Q: The target is a DUF4054 domain-containing protein from Aeromonas: MDITPDIVGHFRASFFGQFGKEDTYPTEKVIFALQEASYETGGSRWGEYGSQTLKQRGMFYLAAHLLTQPTRADLKTTSFGQQYQKLRRRVGMGAIAC

The starting binder is an antibody Fv, numbered sequentially along each chain: VH: EVQLVESGGGLVQPGGSLRLSCAASGFPFKYYEMNWVRQAPGKGLEWVGEIKPKSDSYTTHYAESVKGRFTISRDDSKNSLYLQMNSLKTEDTAVYYCAREHYGMPSEGDSPEYFGPWGQGTTVTVSS VL: DIVMTQTPLSLSVTPGQPASISCKSSQSLVNKDGFTLLNWVLQKPGQSPQRLIYEGSNRDSGVPDRFSGSGSGTDFTLKISRVEAEDVGVYYCMQSLGGTTFGQGTKLEIK

Here is the predicted structure of the unmutated complex.
Amino acid sequence: MDITPDIVGHFRASFFGQFGKEDTYPTEKVIFALQEASYETGGSRWGEYGSQTLKQRGMFYLAAHLLTQPTRADLKTTSFGQQYQKLRRRVGMGAIAC
Amino acid sequence: EVQLVESGGGLVQPGGSLRLSCAASGFPFKYYEMNWVRQAPGKGLEWVGEIKPKSDSYTTHYAESVKGRFTISRDDSKNSLYLQMNSLKTEDTAVYYCAREHYGMPSEGDSPEYFGPWGQGTTVTVSS
Amino acid sequence: DIVMTQTPLSLSVTPGQPASISCKSSQSLVNKDGFTLLNWVLQKPGQSPQRLIYEGSNRDSGVPDRFSGSGSGTDFTLKISRVEAEDVGVYYCMQSLGGTTFGQGTKLEIK
Repeated sequence: MDITPDIVGHFRASFFGQFGKEDTYPTEKVIFALQEASYETGGSRWGEYGSQTLKQRGMFYLAAHLLTQPTRADLKTTSFGQQYQKLRRRVGMGAIAC
Repeated sequence: EVQLVESGGGLVQPGGSLRLSCAASGFPFKYYEMNWVRQAPGKGLEWVGEIKPKSDSYTTHYAESVKGRFTISRDDSKNSLYLQMNSLKTEDTAVYYCAREHYGMPSEGDSPEYFGPWGQGTTVTVSS
Repeated sequence: DIVMTQTPLSLSVTPGQPASISCKSSQSLVNKDGFTLLNWVLQKPGQSPQRLIYEGSNRDSGVPDRFSGSGSGTDFTLKISRVEAEDVGVYYCMQSLGGTTFGQGTKLEIK
């Protein structure tokens, strides 16, 4: 999906203490992380992007992990990556269909 | 520092109108869902309504008790939230608070506030 | 509107004793993604409300583990395993599935 300025703004607002400031996390790097996360959460079981959706949560946690740890292989190393893993297990288990 | 300051309250007769304002500072206002909540004297909190950010087309929702009489709007360029109150009733007498709702993710350890801080409130009294 | 009903409306507890507050919603609070959009909020005297529990059972950051939330669908419970003097205030359940609505509040006092 396209990463719009509004999506970047919502991401920064969601983690305002960590990623709120552009001089610490330039918009270009945030867009790249969100773009990578959008591809990884592109499966139909994630659903469509929207406010407080499973897709938004997965995308935002993965992007936050990538900004602090630039490889997905290390998901366990951040609280963001651990939260993403919890959501991914729900998607893989089909629990959302309940 | 996050601040929300309500204004525009006062004494009004039944059937009258008032417009409340909420000035926001210290956070990126335009990305937050904003709410009006009221507290009648000696009573609990009552949600009045919400307005979504631009990404959700500024969609509004209202409590049944105020639907059709109250209108919520926002001006993101002024970091301001508004409540237009028409056809006021004595039951609308309350302290009115604006409150932000965090538009984002729960997280452990460094969670932002999800419903607050609140302003000090502005008092609306509807009395003949 | 989703109606939120709390019981009891007032609770007086000896320090160190447990407390329990019930909340019922007029409809399921589970959204299309399987999240339960039920929060527990504490308004201490003279302060803004603060969230204690989100999504039914998750404690917010800095909330002591003596607070626990449970329940599903339409029936929810907040438990305090050992009440302390700092726990005084009004507790609200609050849904965010459709708008935002509060229960009536439960005033917790120390005997």

How does it sit on the target?

A: It has no reliably predicted placement. All structures and effects on binding here come from computer modelling of the interface, not from measurement.

Q: What happens with VH Y31R in CDR-H1 and VH Y103R in CDR-H3?

A: Predicted affinity falls. Two aromatic rings become flexible, positive side chains, but neither design docks convincingly, so contacts cannot say why. The start remains the reference, the best design so far and the base for each candidate.

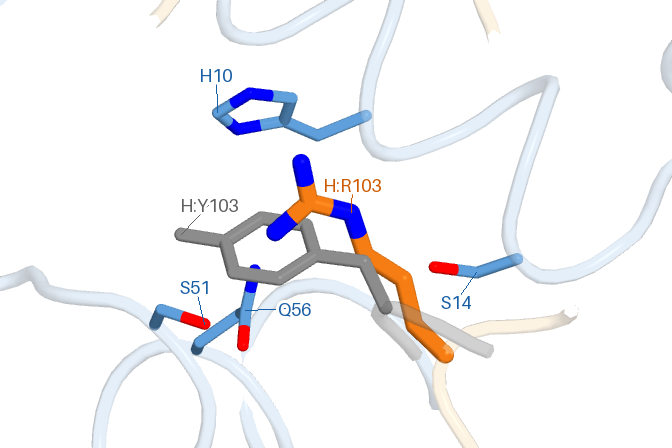
VH Y103R near target His10, Ser14, Ser51 and Gln56, with the old side chain gray, the new one orange and target residues blue. These views use one predicted model apiece and draw its polar contacts as dashes; some don't hold up in repeat predictions, and the text doesn't count them.

Q: And VH P53D in CDR-H2, with VH Y103K?

A: Predicted affinity rises, and this becomes the reference. A definite pose emerges: VH Asp53 hydrogen-bonds to target His10, and VH Lys103 rests against target Gln52. Aspartate offers a side-chain acceptor that proline lacks, which may help, though either substitution could be responsible.

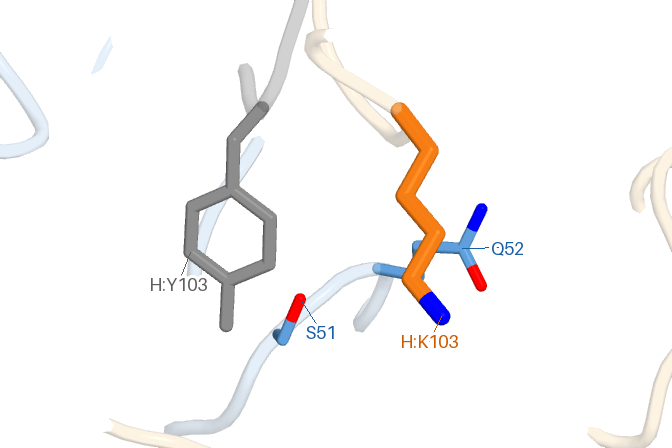
VH Y103K beside target Ser51 and Gln52, with the old binder overlaid on the new pose.

Q: What about VH E33W in CDR-H1 and VH S111T in CDR-H3?

A: Predicted affinity holds about level, so neither is kept. Unlike the glutamate, VH Trp33 lies against target Ser51 and Gln52, while VH position 111 stays uninvolved. Gains elsewhere, including hydrogen bonds to target Ser51, may be offset by lost contacts with target Arg57 and Phe15.

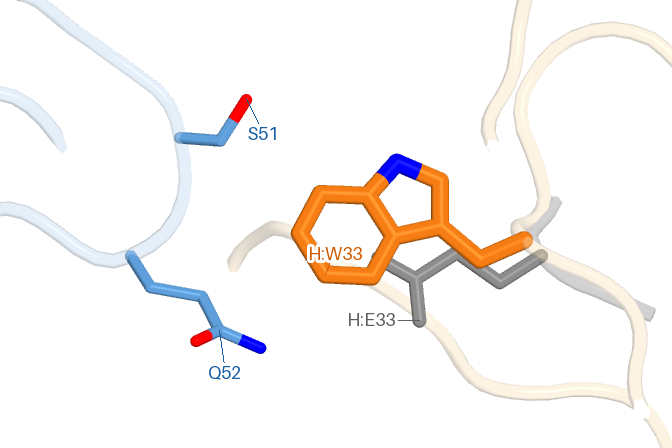
VH E33W beside target Ser51 and Gln52.

Q: How do VH Y31F, VH P106A and VL F35Y fare?

A: They lower predicted affinity, and the pose becomes uncertain. In the reference, VH Tyr31 meets target Gly9 and His10, VH Pro106 meets target Tyr61, and VL Phe35 in CDR-L1 nestles among target Leu54, Arg57, Leu87 and Arg90. These modest substitutions all alter contact residues, so the cause is unclear.

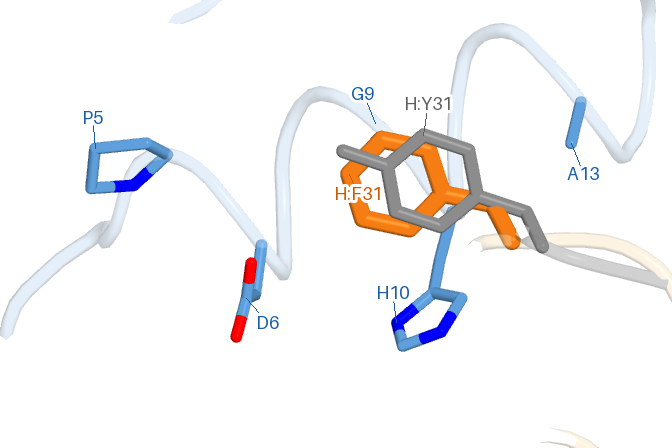
VH Y31F near target Asp6, Gly9, His10 and Ala13.

Q: What comes of VH Y32F and E33W, with VL G56A in CDR-L2?

A: Predicted affinity rises, and all three enter the reference. VH Phe32 still touches target Ala13, giving up tyrosine's hydrogen bond to that backbone. VH Trp33 again covers target Ser51 and Gln52, and VH Asp56 gains a bond to that serine. VL position 56 makes no lasting contact either way. Since the earlier tryptophan candidate is neutral, its companions may matter.

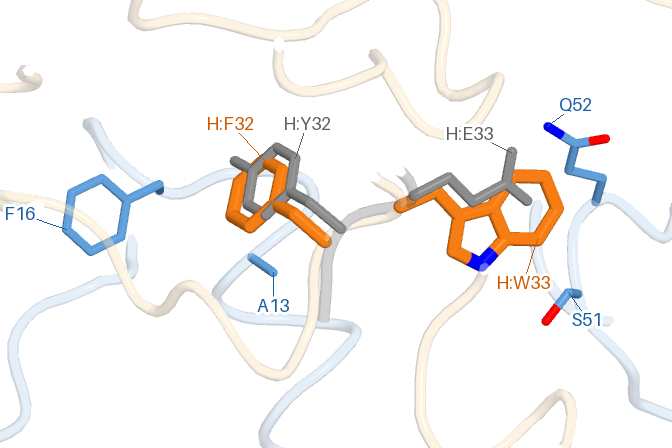
VH Y32F and E33W with target Ala13, Phe16, Ser51 and Gln52.

Q: And VH S55L in CDR-H2, with VH S107P and G109E in CDR-H3?

A: Here predicted affinity falls. VH Leu55 replaces serine's hydrogen bond to target His10 with packing. VH Pro107 loses serine's faint contact with target Phe15 and Tyr61, and VH position 109 remains unengaged. Either loss could contribute.

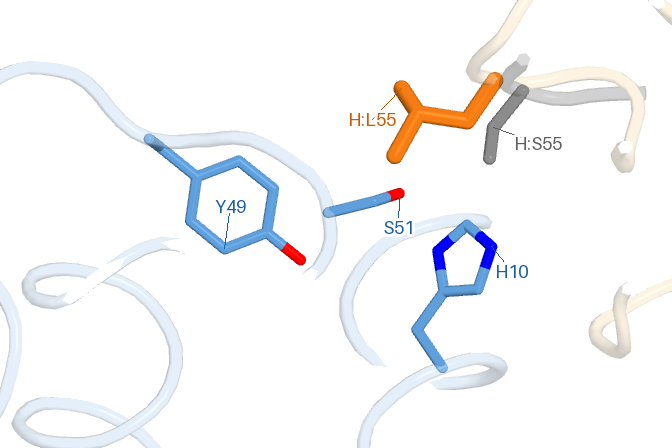
VH S55L near target His10, Tyr49 and Ser51.

Q: What do VH S55G and M105T do?

A: They bring predicted affinity down. VH Gly55 cannot keep the side-chain bond to target His10 and only grazes target Asp6. In CDR-H3, VH Met105 reaches among target Ser14, Phe15, Arg57, Phe60 and Tyr61; threonine retains all but Ser14. Being short and branched, it may fill this largely aromatic patch less well.

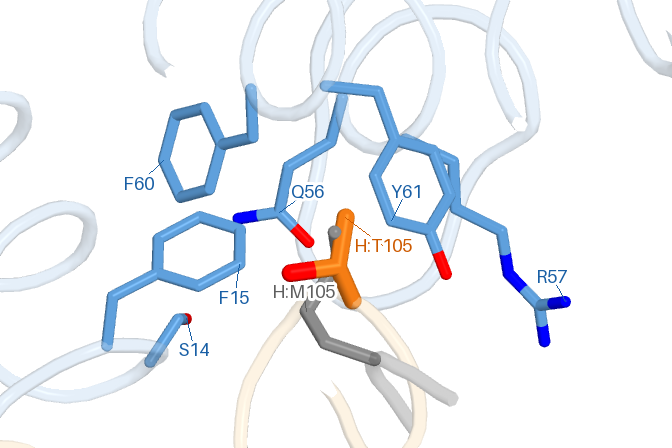
VH M105T among target Ser14, Phe15, Arg57, Phe60 and Tyr61.

Q: Suppose the candidate carries VH Y31H, VH K103Q and VL D33Q?

A: Predicted affinity falls sharply. VH His31 keeps tyrosine's partners, while VH Gln103 exchanges a backbone hydrogen bond to target Gln52 for bonds to target His10 and Ser51. VL Gln33 loses aspartate's hold on target Thr53 and Leu54, including a bond to the Leu54 backbone, and its own backbone bonds to target Arg90. The shorter aspartate may fit better there, but its effect is not isolated.

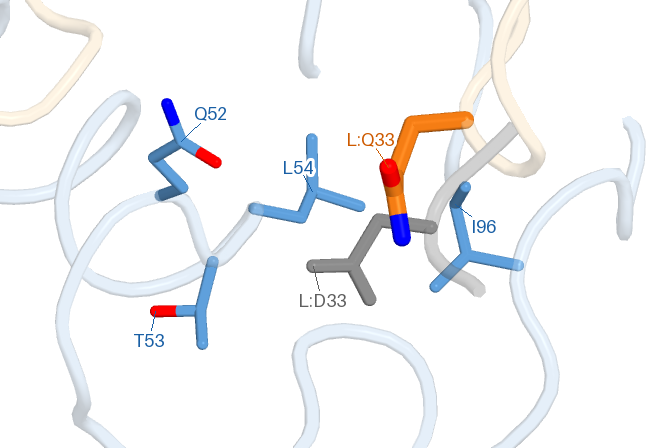
VL D33Q near target Gln52, Thr53 and Leu54.

Q: How about VH D56T and G104Q?

A: The pair lowers predicted affinity. VH Thr56 only brushes target Ser51, where aspartate makes a hydrogen bond. VH Gln104 loses glycine's backbone bond to target Arg57, perhaps because a side chain restricts how CDR-H3 bends.

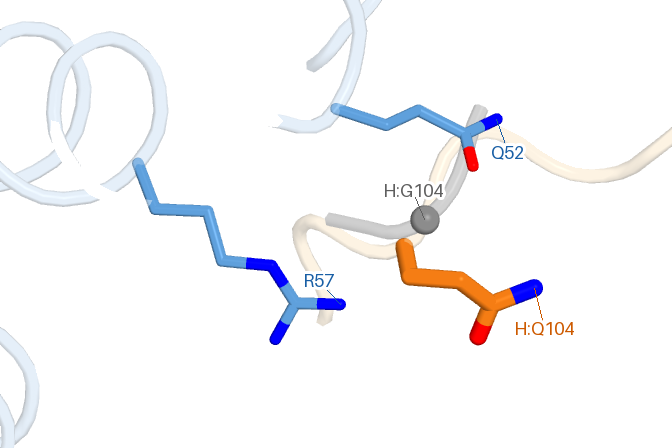
VH G104Q near target Gln52 and Arg57.

Q: What if VH D53P, VH K103Y and VL A56G restore the starting residues?

A: Predicted affinity drops. VH Pro53 touches target His10 but cannot make aspartate's hydrogen bond, a plausible cost. VH Tyr103 still bonds to target Gln52, and VL position 56 stays out of contact. VH Pro28 also parts from target Ala13, and VH Trp33 from target Ser51.

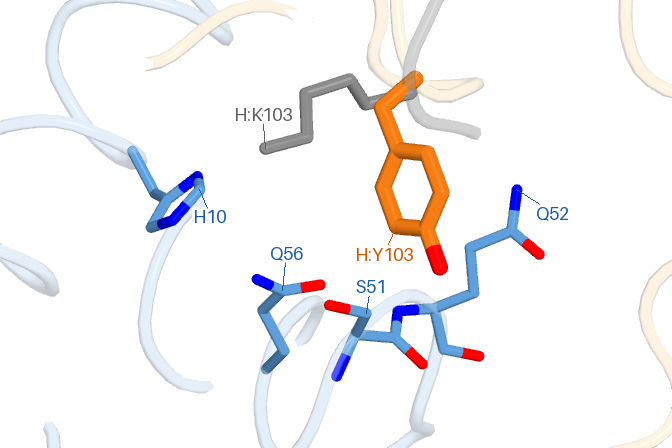
VH K103Y near target His10, Ser51, Gln52 and Gln56.

Q: And VH Y31D with VH M105D?

A: There is a steep fall in predicted affinity, and no dependable pose remains. VH position 31 loses the ring that lies on target Gly9 and His10. At VH position 105, a charge replaces the methionine among target Phe15, Phe60 and Tyr61, where burying a carboxylate is probably costly.

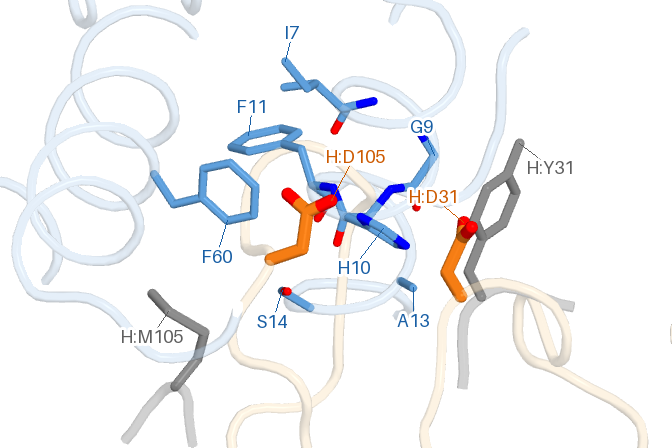
VH M105D and Y31D overlaid on the earlier pose, near target Gly9, His10, Ser14 and Phe60.

Q: What about VH S55L with VL G98K in CDR-L3?

A: Predicted affinity rises, making this the reference. VH Leu55 trades serine's hydrogen bond to target His10 for packing against both His10 and target Ser51. VH Tyr31 gains a bond to target Asp6, although VH Gly104 loses its bond to target Arg57. VL position 98 has no stable contact before or after. Leucine's broader surface may help, but an indirect effect of the lysine is possible.

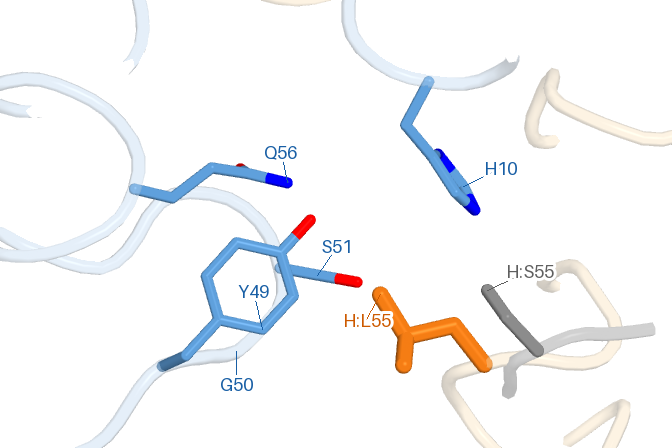
VH S55L near target His10, Tyr49, Gly50 and Ser51.

Q: How do VH D56E and G104D compare?

A: Predicted affinity is lower. VH Glu56 preserves the bond to target Ser51, and VH Asp104 skims target Gln52, Arg57 and Tyr61, where glycine skims only Tyr61. VH Lys103 leaves target Ala13 and VH Ser107 leaves target Phe80, again suggesting that replacing this glycine disturbs the loop.

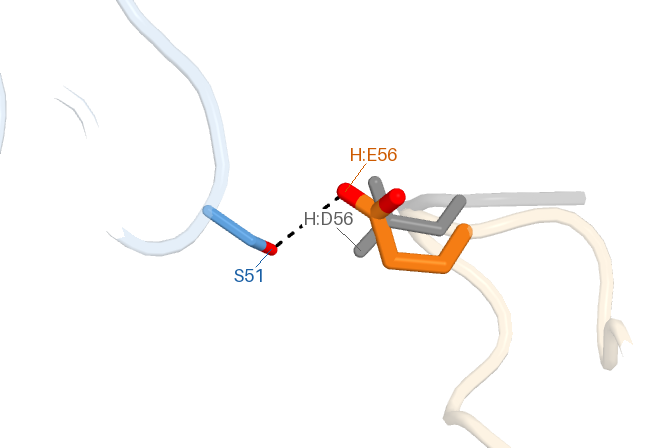
VH D56E beside target Ser51.

Q: What do VH S107P and G109E do as a pair?

A: Predicted affinity falls. VH Ser107 sits against target Phe15 and Phe80; proline loses both, and VH Glu109 finds no partner, like the glycine before it. This pair may therefore explain the earlier fall when it accompanies VH S55L.

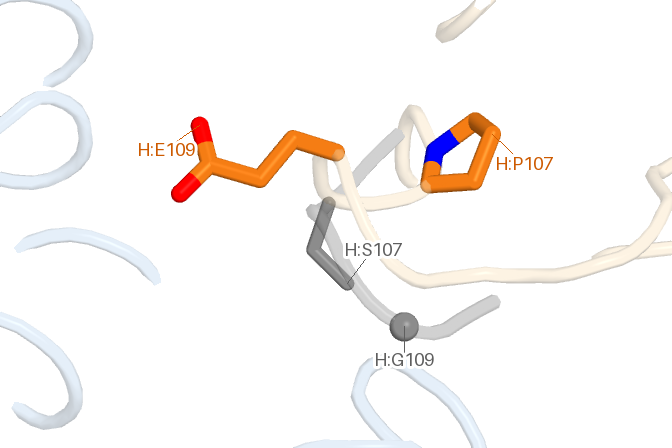
VH S107P and G109E, with the old binder overlaid on the new pose and no target residue close enough to draw.

Q: And VH S107P with VH Y114K and VL T100S?

A: This candidate loses predicted affinity. VH Pro107 gives up the two target phenylalanines and merely grazes target Ser14. VH position 114 in CDR-H3 and VL position 100 in CDR-L3 lack persistent contacts in either form, so their share is unexplained.

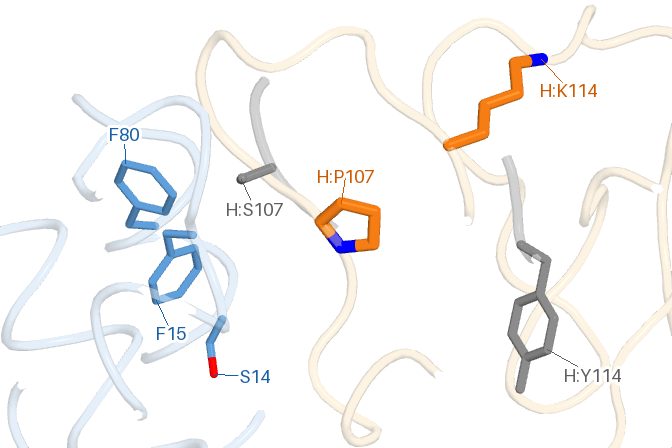
VH S107P and Y114K with target Ser14, Phe15 and Phe80.

Q: What about VH S107P with VL L37Q in CDR-L1?

A: Predicted affinity declines. VH Pro107 again loses serine's contacts, and VL position 37 shifts a glancing touch from target Arg57 to Gln52. Proline's rigid backbone may suit this part of CDR-H3 poorly, though it never appears alone.

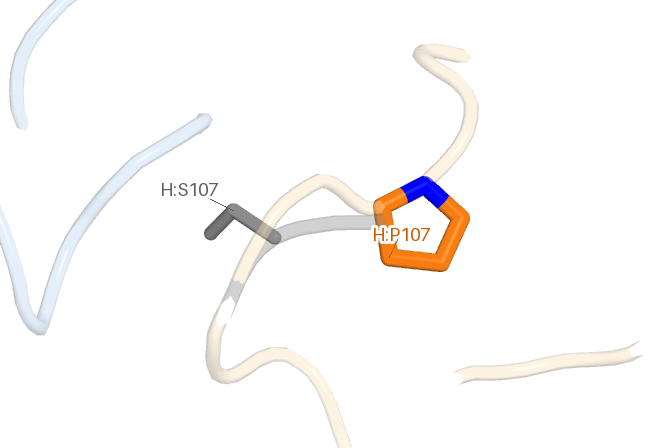
VH S107P, with the old binder overlaid on the new pose and no target residue close enough to draw.

Q: Which design is best overall?

A: The one carrying VH Y32F, E33W, P53D, S55L and Y103K with VL G56A and G98K. Its predicted affinity is far above the start's, and its interface is modelled with moderate confidence.

Its sequence is: VH: EVQLVESGGGLVQPGGSLRLSCAASGFPFKYFWMNWVRQAPGKGLEWVGEIKDKLDSYTTHYAESVKGRFTISRDDSKNSLYLQMNSLKTEDTAVYYCAREHKGMPSEGDSPEYFGPWGQGTTVTVSS VL: DIVMTQTPLSLSVTPGQPASISCKSSQSLVNKDGFTLLNWVLQKPGQSPQRLIYEASNRDSGVPDRFSGSGSGTDFTLKISRVEAEDVGVYYCMQSLKGTTFGQGTKLEIK

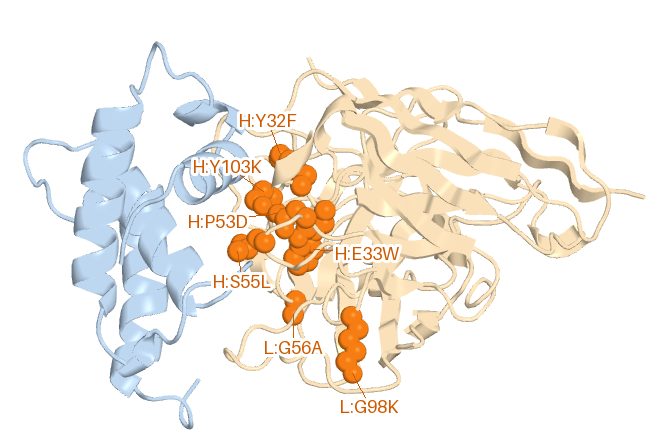
The whole final complex, with the target pale blue, the binder pale orange and side chains that differ from the start as orange spheres.

Q: What does this target want from a binder?

A: The predictions favor a long, nonpolar VH Met105 against target Phe15, Phe60 and Tyr61, with a small VH Ser107 beside target Phe80. They favor aromatic rings at VH positions 31 to 33, spanning the target helix around His10 and the loop at Ser51 and Gln52. VH Asp53 and Asp56 supply hydrogen bonds to target His10 and Ser51 respectively, while VH Leu55 touches both, and VH Lys103 lies along target Ala13 and Ser14.

VL Asp33 bonds to the target Leu54 backbone, VL Phe35 provides a ring between target Leu54 and Leu87, and VL Glu55 forms a salt bridge with target Arg57.

The predictions argue against replacing VH Tyr31 or Gly104, placing a short polar or charged residue at VH position 105, or putting proline at VH position 107. Because every candidate combines substitutions, these preferences remain inferences.